A tryptophan on one of the target's strands sat among all three CDRs of this nanobody in the starting model. The target was an enzyme related to lactoylglutathione lyase and catechol 2,3-dioxygenase, or possibly one domain of it. All structures and binding effects here were computed, and none was measured.

Target sequence: MAQNSVEESITNVKRLGHVAIRVQDVDRAKAFYIRLGMQLVWDDQDWCYLEAGPSRDGLALLGPGYKAAGPHFAFHFNKKSEVEKAHAELLESGVQVGSLHSHRDGTASFYLKDPEGNWLEMLYHPPEGIPSNQ

Starting nanobody (VHH, 120 residues): EVQLVESGGGLVQAGGSLRLSCAASGFLSIIVRDEWYRQAPGKQRVVVASITMYGFTSYSNSVKGRFTISRDNAKNTVYLQMNSLKPEDTAVYYCAATKVMGVGGFPIYWGQGTQVTVSS

Modelled complex:
Amino acid sequence: MAQNSVEESITNVKRLGHVAIRVQDVDRAKAFYIRLGMQLVWDDQDWCYLEAGPSRDGLALLGPGYKAAGPHFAFHFNKKSEVEKAHAELLESGVQVGSLHSHRDGTASFYLKDPEGNWLEMLYHPPEGIPSNQ
Amino acid sequence: EVQLVESGGGLVQAGGSLRLSCAASGFLSIIVRDEWYRQAPGKQRVVVASITMYGFTSYSNSVKGRFTISRDNAKNTVYLQMNSLKPEDTAVYYCAATKVMGVGGFPIYWGQGTQVTVSS
Repeated sequence: MAQNSVEESITNVKRLGHVAIRVQDVDRAKAFYIRLGMQLVWDDQDWCYLEAGPSRDGLALLGPGYKAAGPHFAFHFNKKSEVEKAHAELLESGVQVGSLHSHRDGTASFYLKDPEGNWLEMLYHPPEGIPSNQ
Repeated sequence: EVQLVESGGGLVQAGGSLRLSCAASGFLSIIVRDEWYRQAPGKQRVVVASITMYGFTSYSNSVKGRFTISRDNAKNTVYLQMNSLKPEDTAVYYCAATKVMGVGGFPIYWGQGTQVTVSS
């Protein structure tokens, strides 16, 4: 696909913080990624979450029974206000975005599709401003 | 919603030992990872030890072999056993707990910190 140059960015993403993929056999996929050196963080009957590296880049493995989310990738932000700002900027530019979700723990997120129909998420979760170690 | 309280800090001579405790209270749900961080004067806060809910541990190179992290699930308490202490271990030590709320929803809660001072 030919890409036109972007004359001005709509918003400023930070870190690609996690990817979620659909798998048919969560236990088999989990074992594979553990052998690649990923660390298991959460394990449930129908999904799990693994991390790699000092920035704790995430991989969610979504089994066939997991319905709360589908395949996506997520940009993580350092502040709730950055997610709110990104949401407003994308709306102003005419990009279709999902509802901004704010939770009582301070987490903020929203979903959108890219032009190819892939789901992505803009996400902040607290605490704000805590430096990443290492 | 979750409160973490560190205890066990203090003044100790080089070569000595301390055991830090981190008691969790409040509205507790599943905690997937507990950690100890430290911040020396004028330095960034850095992780020194981690333990996942599945028992996997990791340590910074500066403390490996001297410090041990452990968790007592019945007491909702995380410990840091610090042996063979050195003056460079002098810092404020913080515990941190990570919860799971869903894919990408891993909020982190911090304690207030406890001072450890190792005299030469």

Numbering runs sequentially along each chain, without an antibody scheme, which makes that tryptophan Trp42.

Here's what Arg33 to Asp, in CDR1, did to the starting binder: it lowered predicted affinity. The arginine had formed a salt bridge with target Glu51 while lying against target Arg56, despite their like charges. With aspartate, the binder could not be placed reliably, so there were no new contacts to read. Losing the bridge and putting an acid near Glu51 was a plausible cause.

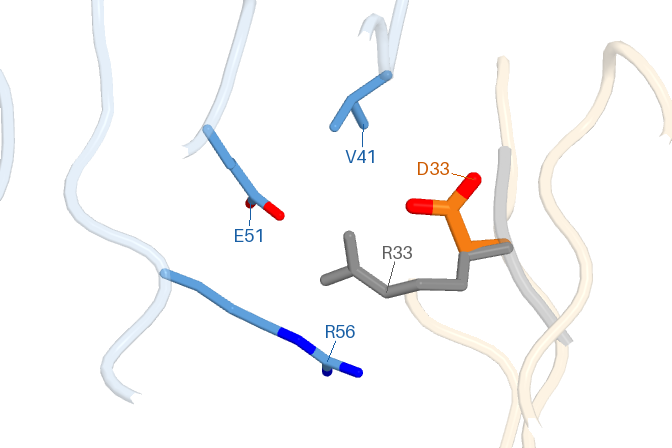
Arg33 to Asp, overlaid on the earlier pose, with the old side chain gray, the new one orange, and target Val41, Glu51 and Arg56 blue. In every panel, a dashed line is a polar contact in that particular model; the text goes by what most predictions agree on, which may be fewer bonds.

The second trial tested Tyr54 to Asn in CDR2, and the verdict was a predicted loss. The tyrosine had lain along target Leu40, Val41, Trp42 and Asp43, hydrogen bonding to the Asp43 backbone. This variant also gave no trustworthy pose, but a small polar amide seemed a poor replacement for a ring covering a mostly hydrophobic strand.

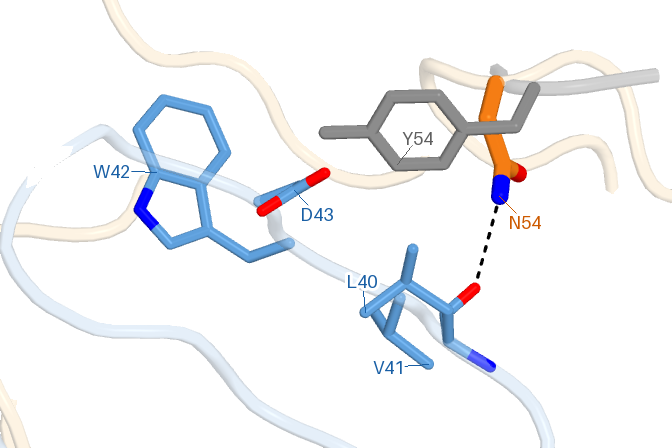
Tyr54 to Asn beside target Leu40, Val41, Trp42 and Asp43.

For the Phe56 to Tyr variant, also in CDR2, modelled affinity held about steady. Phenylalanine had only grazed target Gln39 and Leu40, whereas tyrosine rested against Gln39, and binder Phe106 picked up target Trp47. The extra contact brought no clear benefit, so the start remained the running best.

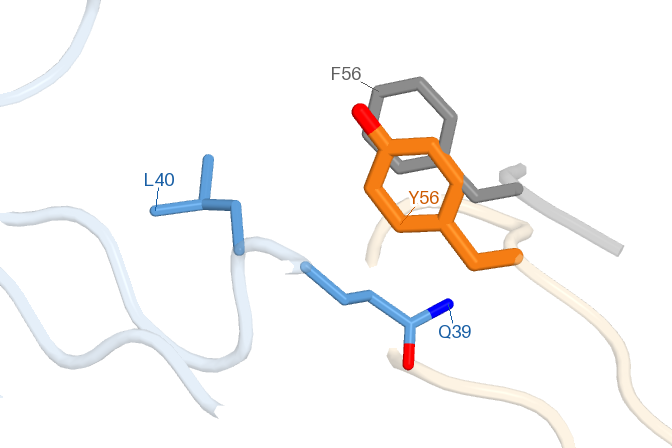
Phe56 to Tyr near target Gln39 and Leu40.

Predicted affinity after Ile30 to Arg in CDR1, made together with Pro107 to Arg in CDR3, was greatly improved. Arg30 kept the isoleucine's contact with target Trp42 and added a salt bridge to target Asp44. Pro107 had hardly reached target Asp105 and His125, but Arg107 lay against Asp105 and paired with its charge. Binder Phe106 also gained packing against His125. Matching these acidic loop residues probably drove the gain, although neither substitution was tested alone and the credit could not be divided. Both were carried forward.

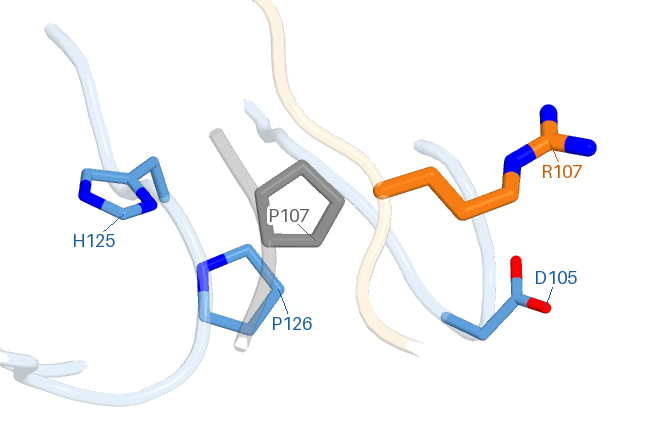
Pro107 to Arg with target Asp105, His125 and Pro126.

Computationally, the binder carrying Met53 to Arg in CDR2 bound more favorably than the running best, and replaced it. Both side chains leaned on target Trp42, so the contacts alone did not explain the improvement. Arginine can make a cation–π interaction with an indole, and the target had Asp43 and Asp44 just along the chain, but either explanation would be an inference.

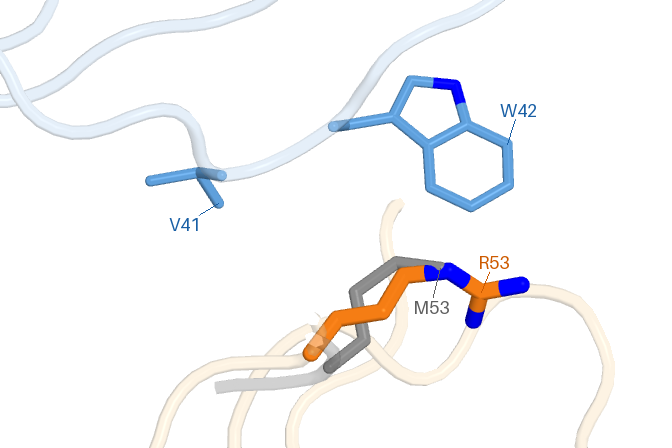
Met53 to Arg beside target Val41 and Trp42.

Here's what Phe56 to Arg did to this binder: it left predicted affinity essentially unchanged. By now the phenylalanine rested on target Gln39, and arginine simply did the same. Its charge found no acidic partner, and the substitution was not kept.

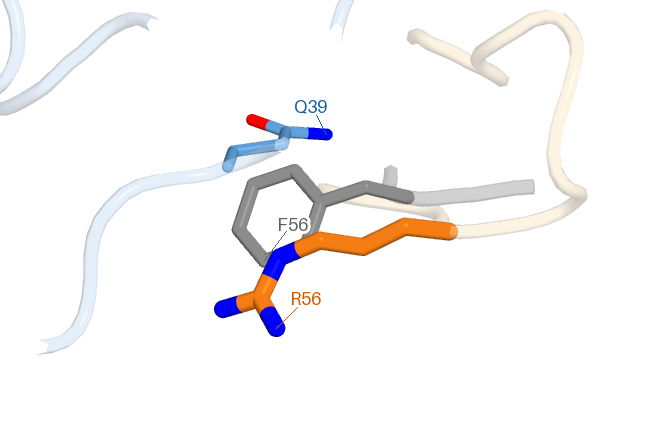
Phe56 to Arg next to target Gln39.

Next came Val103 to Tyr in CDR3, and the computed verdict was a loss. Valine had nestled among target Trp47, Ala60 and Tyr66, while tyrosine held no lasting contact with the target. The pose shifted, bringing binder Phe106 against target Pro126 and into a backbone hydrogen bond with target Thr107. It also put binder Arg107 near the like charge of target Arg104. The ring was probably too large for the space valine had filled, and valine stayed.

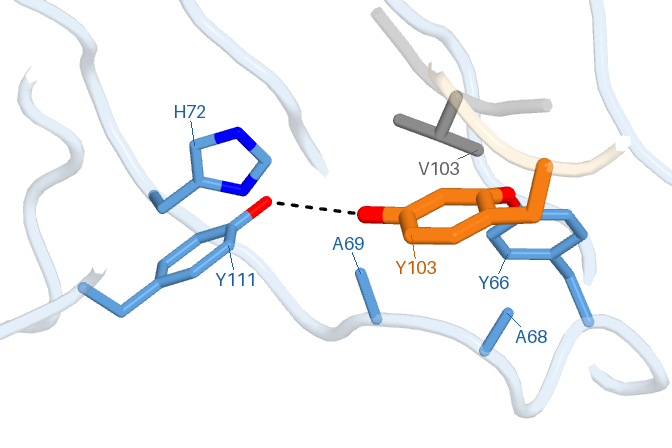
Val103 to Tyr, with the old binder overlaid on the new pose, among target Tyr66, Ala68, Ala69, His72 and Tyr111.

For the Arg33 to Tyr variant, predicted affinity declined. Tyrosine touched target Val41, Glu51 and Arg56 and removed the like-charge pairing with Arg56, but it offered Glu51 only a hydrogen bond in place of the salt bridge. Together with the aspartate result, this suggested that a positive charge facing Glu51 was worth the nearby repulsion. Arg33 was retained.

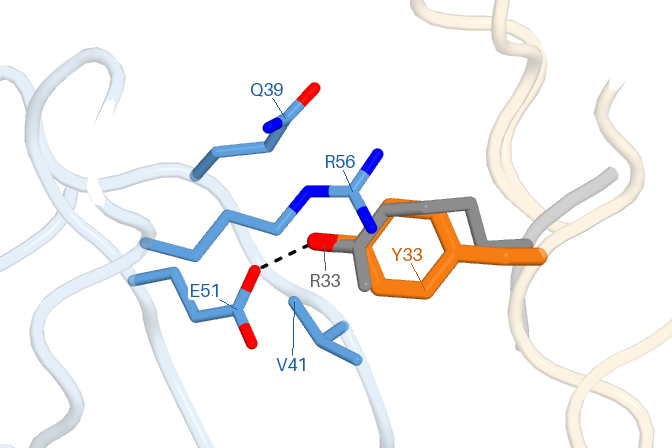
Arg33 to Tyr with target Gln39, Val41, Glu51 and Arg56.

Modelled affinity after Gly104 to Val in CDR3 was reduced. Glycine had only skimmed target His18, Tyr49 and Leu123. Valine pressed against His18 and Tyr49, but the pose moved. Binder Met101 gained target Asp105, and binder Phe106 gained target Val41 and a backbone hydrogen bond to target His125. Meanwhile binder Val103 lost target Ala60, and binder Ile108 lost target Pro127. The loop may have needed glycine's small size or backbone freedom to seat properly, and the substitution was dropped.

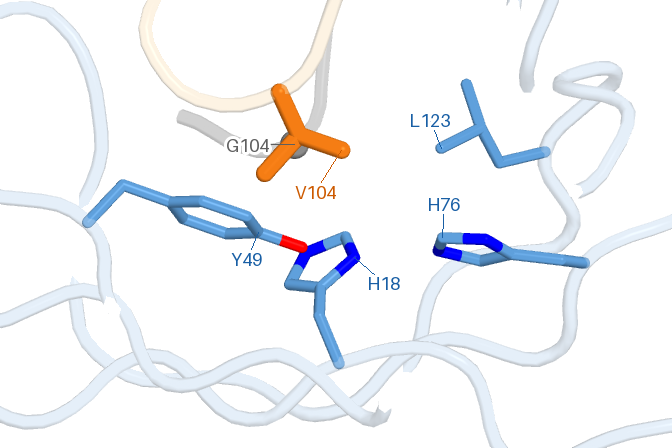
Gly104 to Val among target His18, Tyr49, His76 and Leu123.

In the calculations, the binder carrying Gly105 to His, one step along CDR3, bound more favorably than the running best. This glycine had made no consistent contact. Histidine reached target Glu121 and Leu123 and hydrogen bonded to the glutamate, although binder Val103 lost touch with target Ala60. An imidazole offers both a hydrogen bond donor and a flat face, which likely suited an acid beside a leucine. His105 joined the running best.

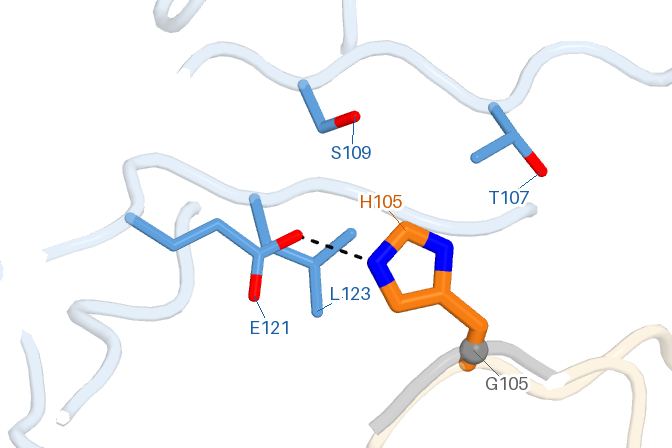
Gly105 to His near target Thr107, Ser109, Glu121 and Leu123.

Here's what Tyr54 to Trp in CDR2 and Val100 to Glu in CDR3 did together: they sharply lowered predicted affinity. Tyrosine had been touching target Leu40 and Val41. Tryptophan extended that packing to Trp42 and Asp43 but gave up the hydrogen bond to the Asp43 backbone. Glu100 sat against target Trp42 and Trp47 as valine had, and binder Phe106 gained target Val41. Placing a carboxylate against those rings was probably costly, as the lost hydrogen bond may have been, but the trial could not separate the effects. Neither substitution was kept.

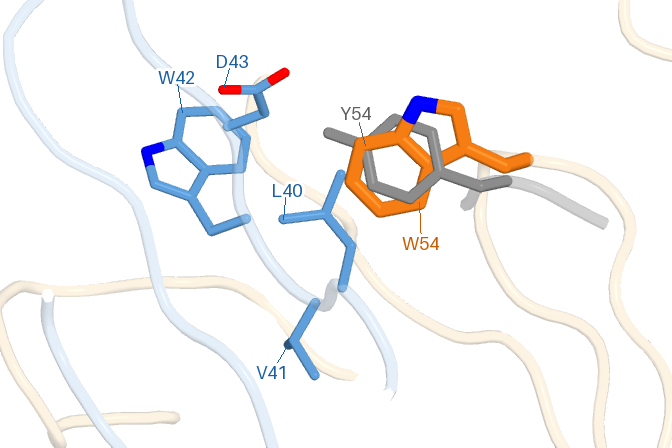
Tyr54 to Trp along target Leu40, Val41, Trp42 and Asp43.

For Ser29 to Gly in CDR1, the predicted verdict was neutral. Serine had merely brushed target Trp42, glycine made no persistent contact, and binder Trp110 lost its contact with target Pro131. The serine appeared to contribute little, and the running best stayed as it was.

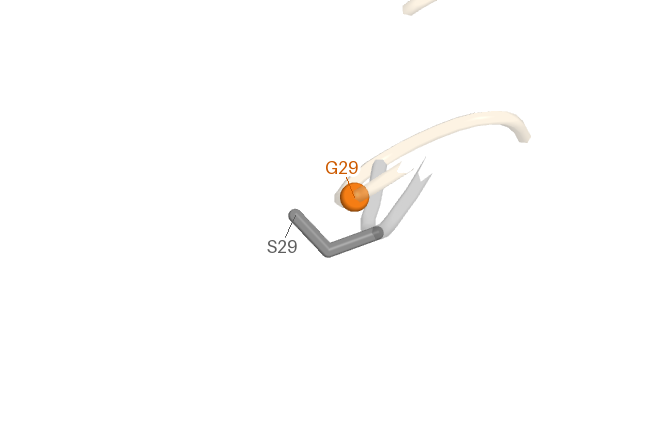
Ser29 to Gly, with no target residue close enough to be drawn.

For the Phe56 to Ser variant, computed affinity stayed roughly level. Serine exchanged packing against target Gln39 for a hydrogen bond to it, and was not carried forward. With aromatic, charged and small polar residues all faring alike, this binder position looked permissive.

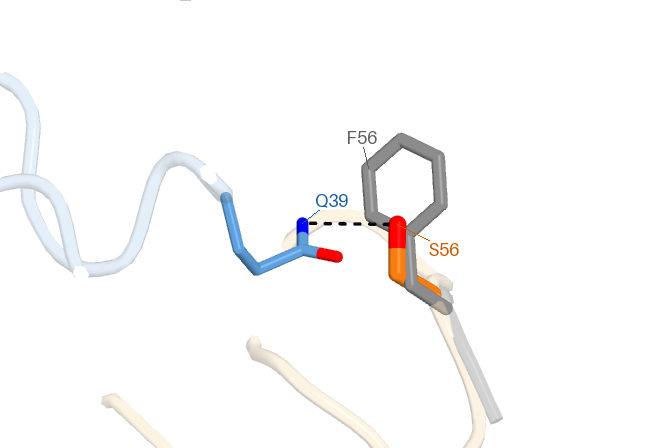
Phe56 to Ser beside target Gln39.

Expected affinity after Val32 to Tyr in CDR1 was reduced. Both residues sat against target Val41 and Trp42, so the contacts gave no direct explanation. A long ring with a polar tip may have fitted this hydrophobic spot less well than the compact valine, which stayed.

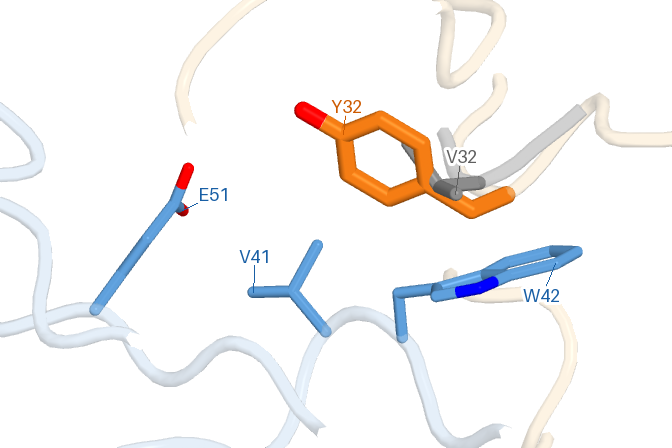
Val32 to Tyr with target Val41, Trp42 and Glu51.

Computationally, the binder carrying Val32 to Ile bound comparably to the running best. Isoleucine kept the contacts with target Val41 and Trp42. A slightly larger aliphatic side chain apparently fitted but added nothing, so valine remained.

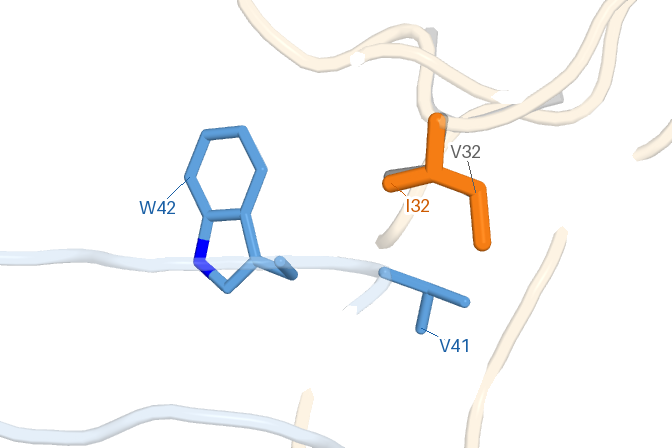
Val32 to Ile against target Val41 and Trp42.

The best design overall carried Ile30 to Arg, Met53 to Arg, Gly105 to His and Pro107 to Arg. It was predicted to bind far better than the start, with a confidently modelled interface.

Final sequence: EVQLVESGGGLVQAGGSLRLSCAASGFLSRIVRDEWYRQAPGKQRVVVASITRYGFTSYSNSVKGRFTISRDNAKNTVYLQMNSLKPEDTAVYYCAATKVMGVGHFRIYWGQGTQVTVSS

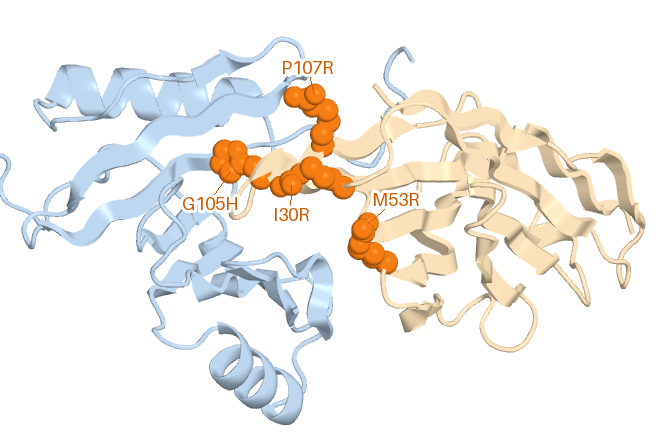
The whole final complex, with the target pale blue, the binder pale orange and the side chains that differ from the start as orange spheres.

Taken together, the predictions favored a binder that surrounded target Trp42 and answered the target's acidic residues. Binder Arg30, Val32, Arg53 and Val100 all touched that tryptophan, with a compact aliphatic residue preferred at 32 and arginine over methionine at 53. Binder Tyr54 covered the adjoining stretch of strand and bonded to its backbone. Binder Arg33, His105 and Arg107 met target Glu51, Glu121 and Asp105 respectively, whereas the bridge from Arg30 to target Asp44 did not persist in the final model. Binder Glu35 and Ser50 engaged target Arg56, binder Phe106 rested on target Tyr49 and His125, and framework Arg45 and Trp110 held the target's C-terminal loop, though none of these was varied.

The models also favored keeping the binder small at Val103 and Gly104, while tolerating the changes tried at 29 and 56. They disfavored removing the positive charge at 33, shrinking Tyr54 to asparagine, placing tyrosine at 32 or 103 or valine at 104, and most strongly, combining Trp54 with Glu100.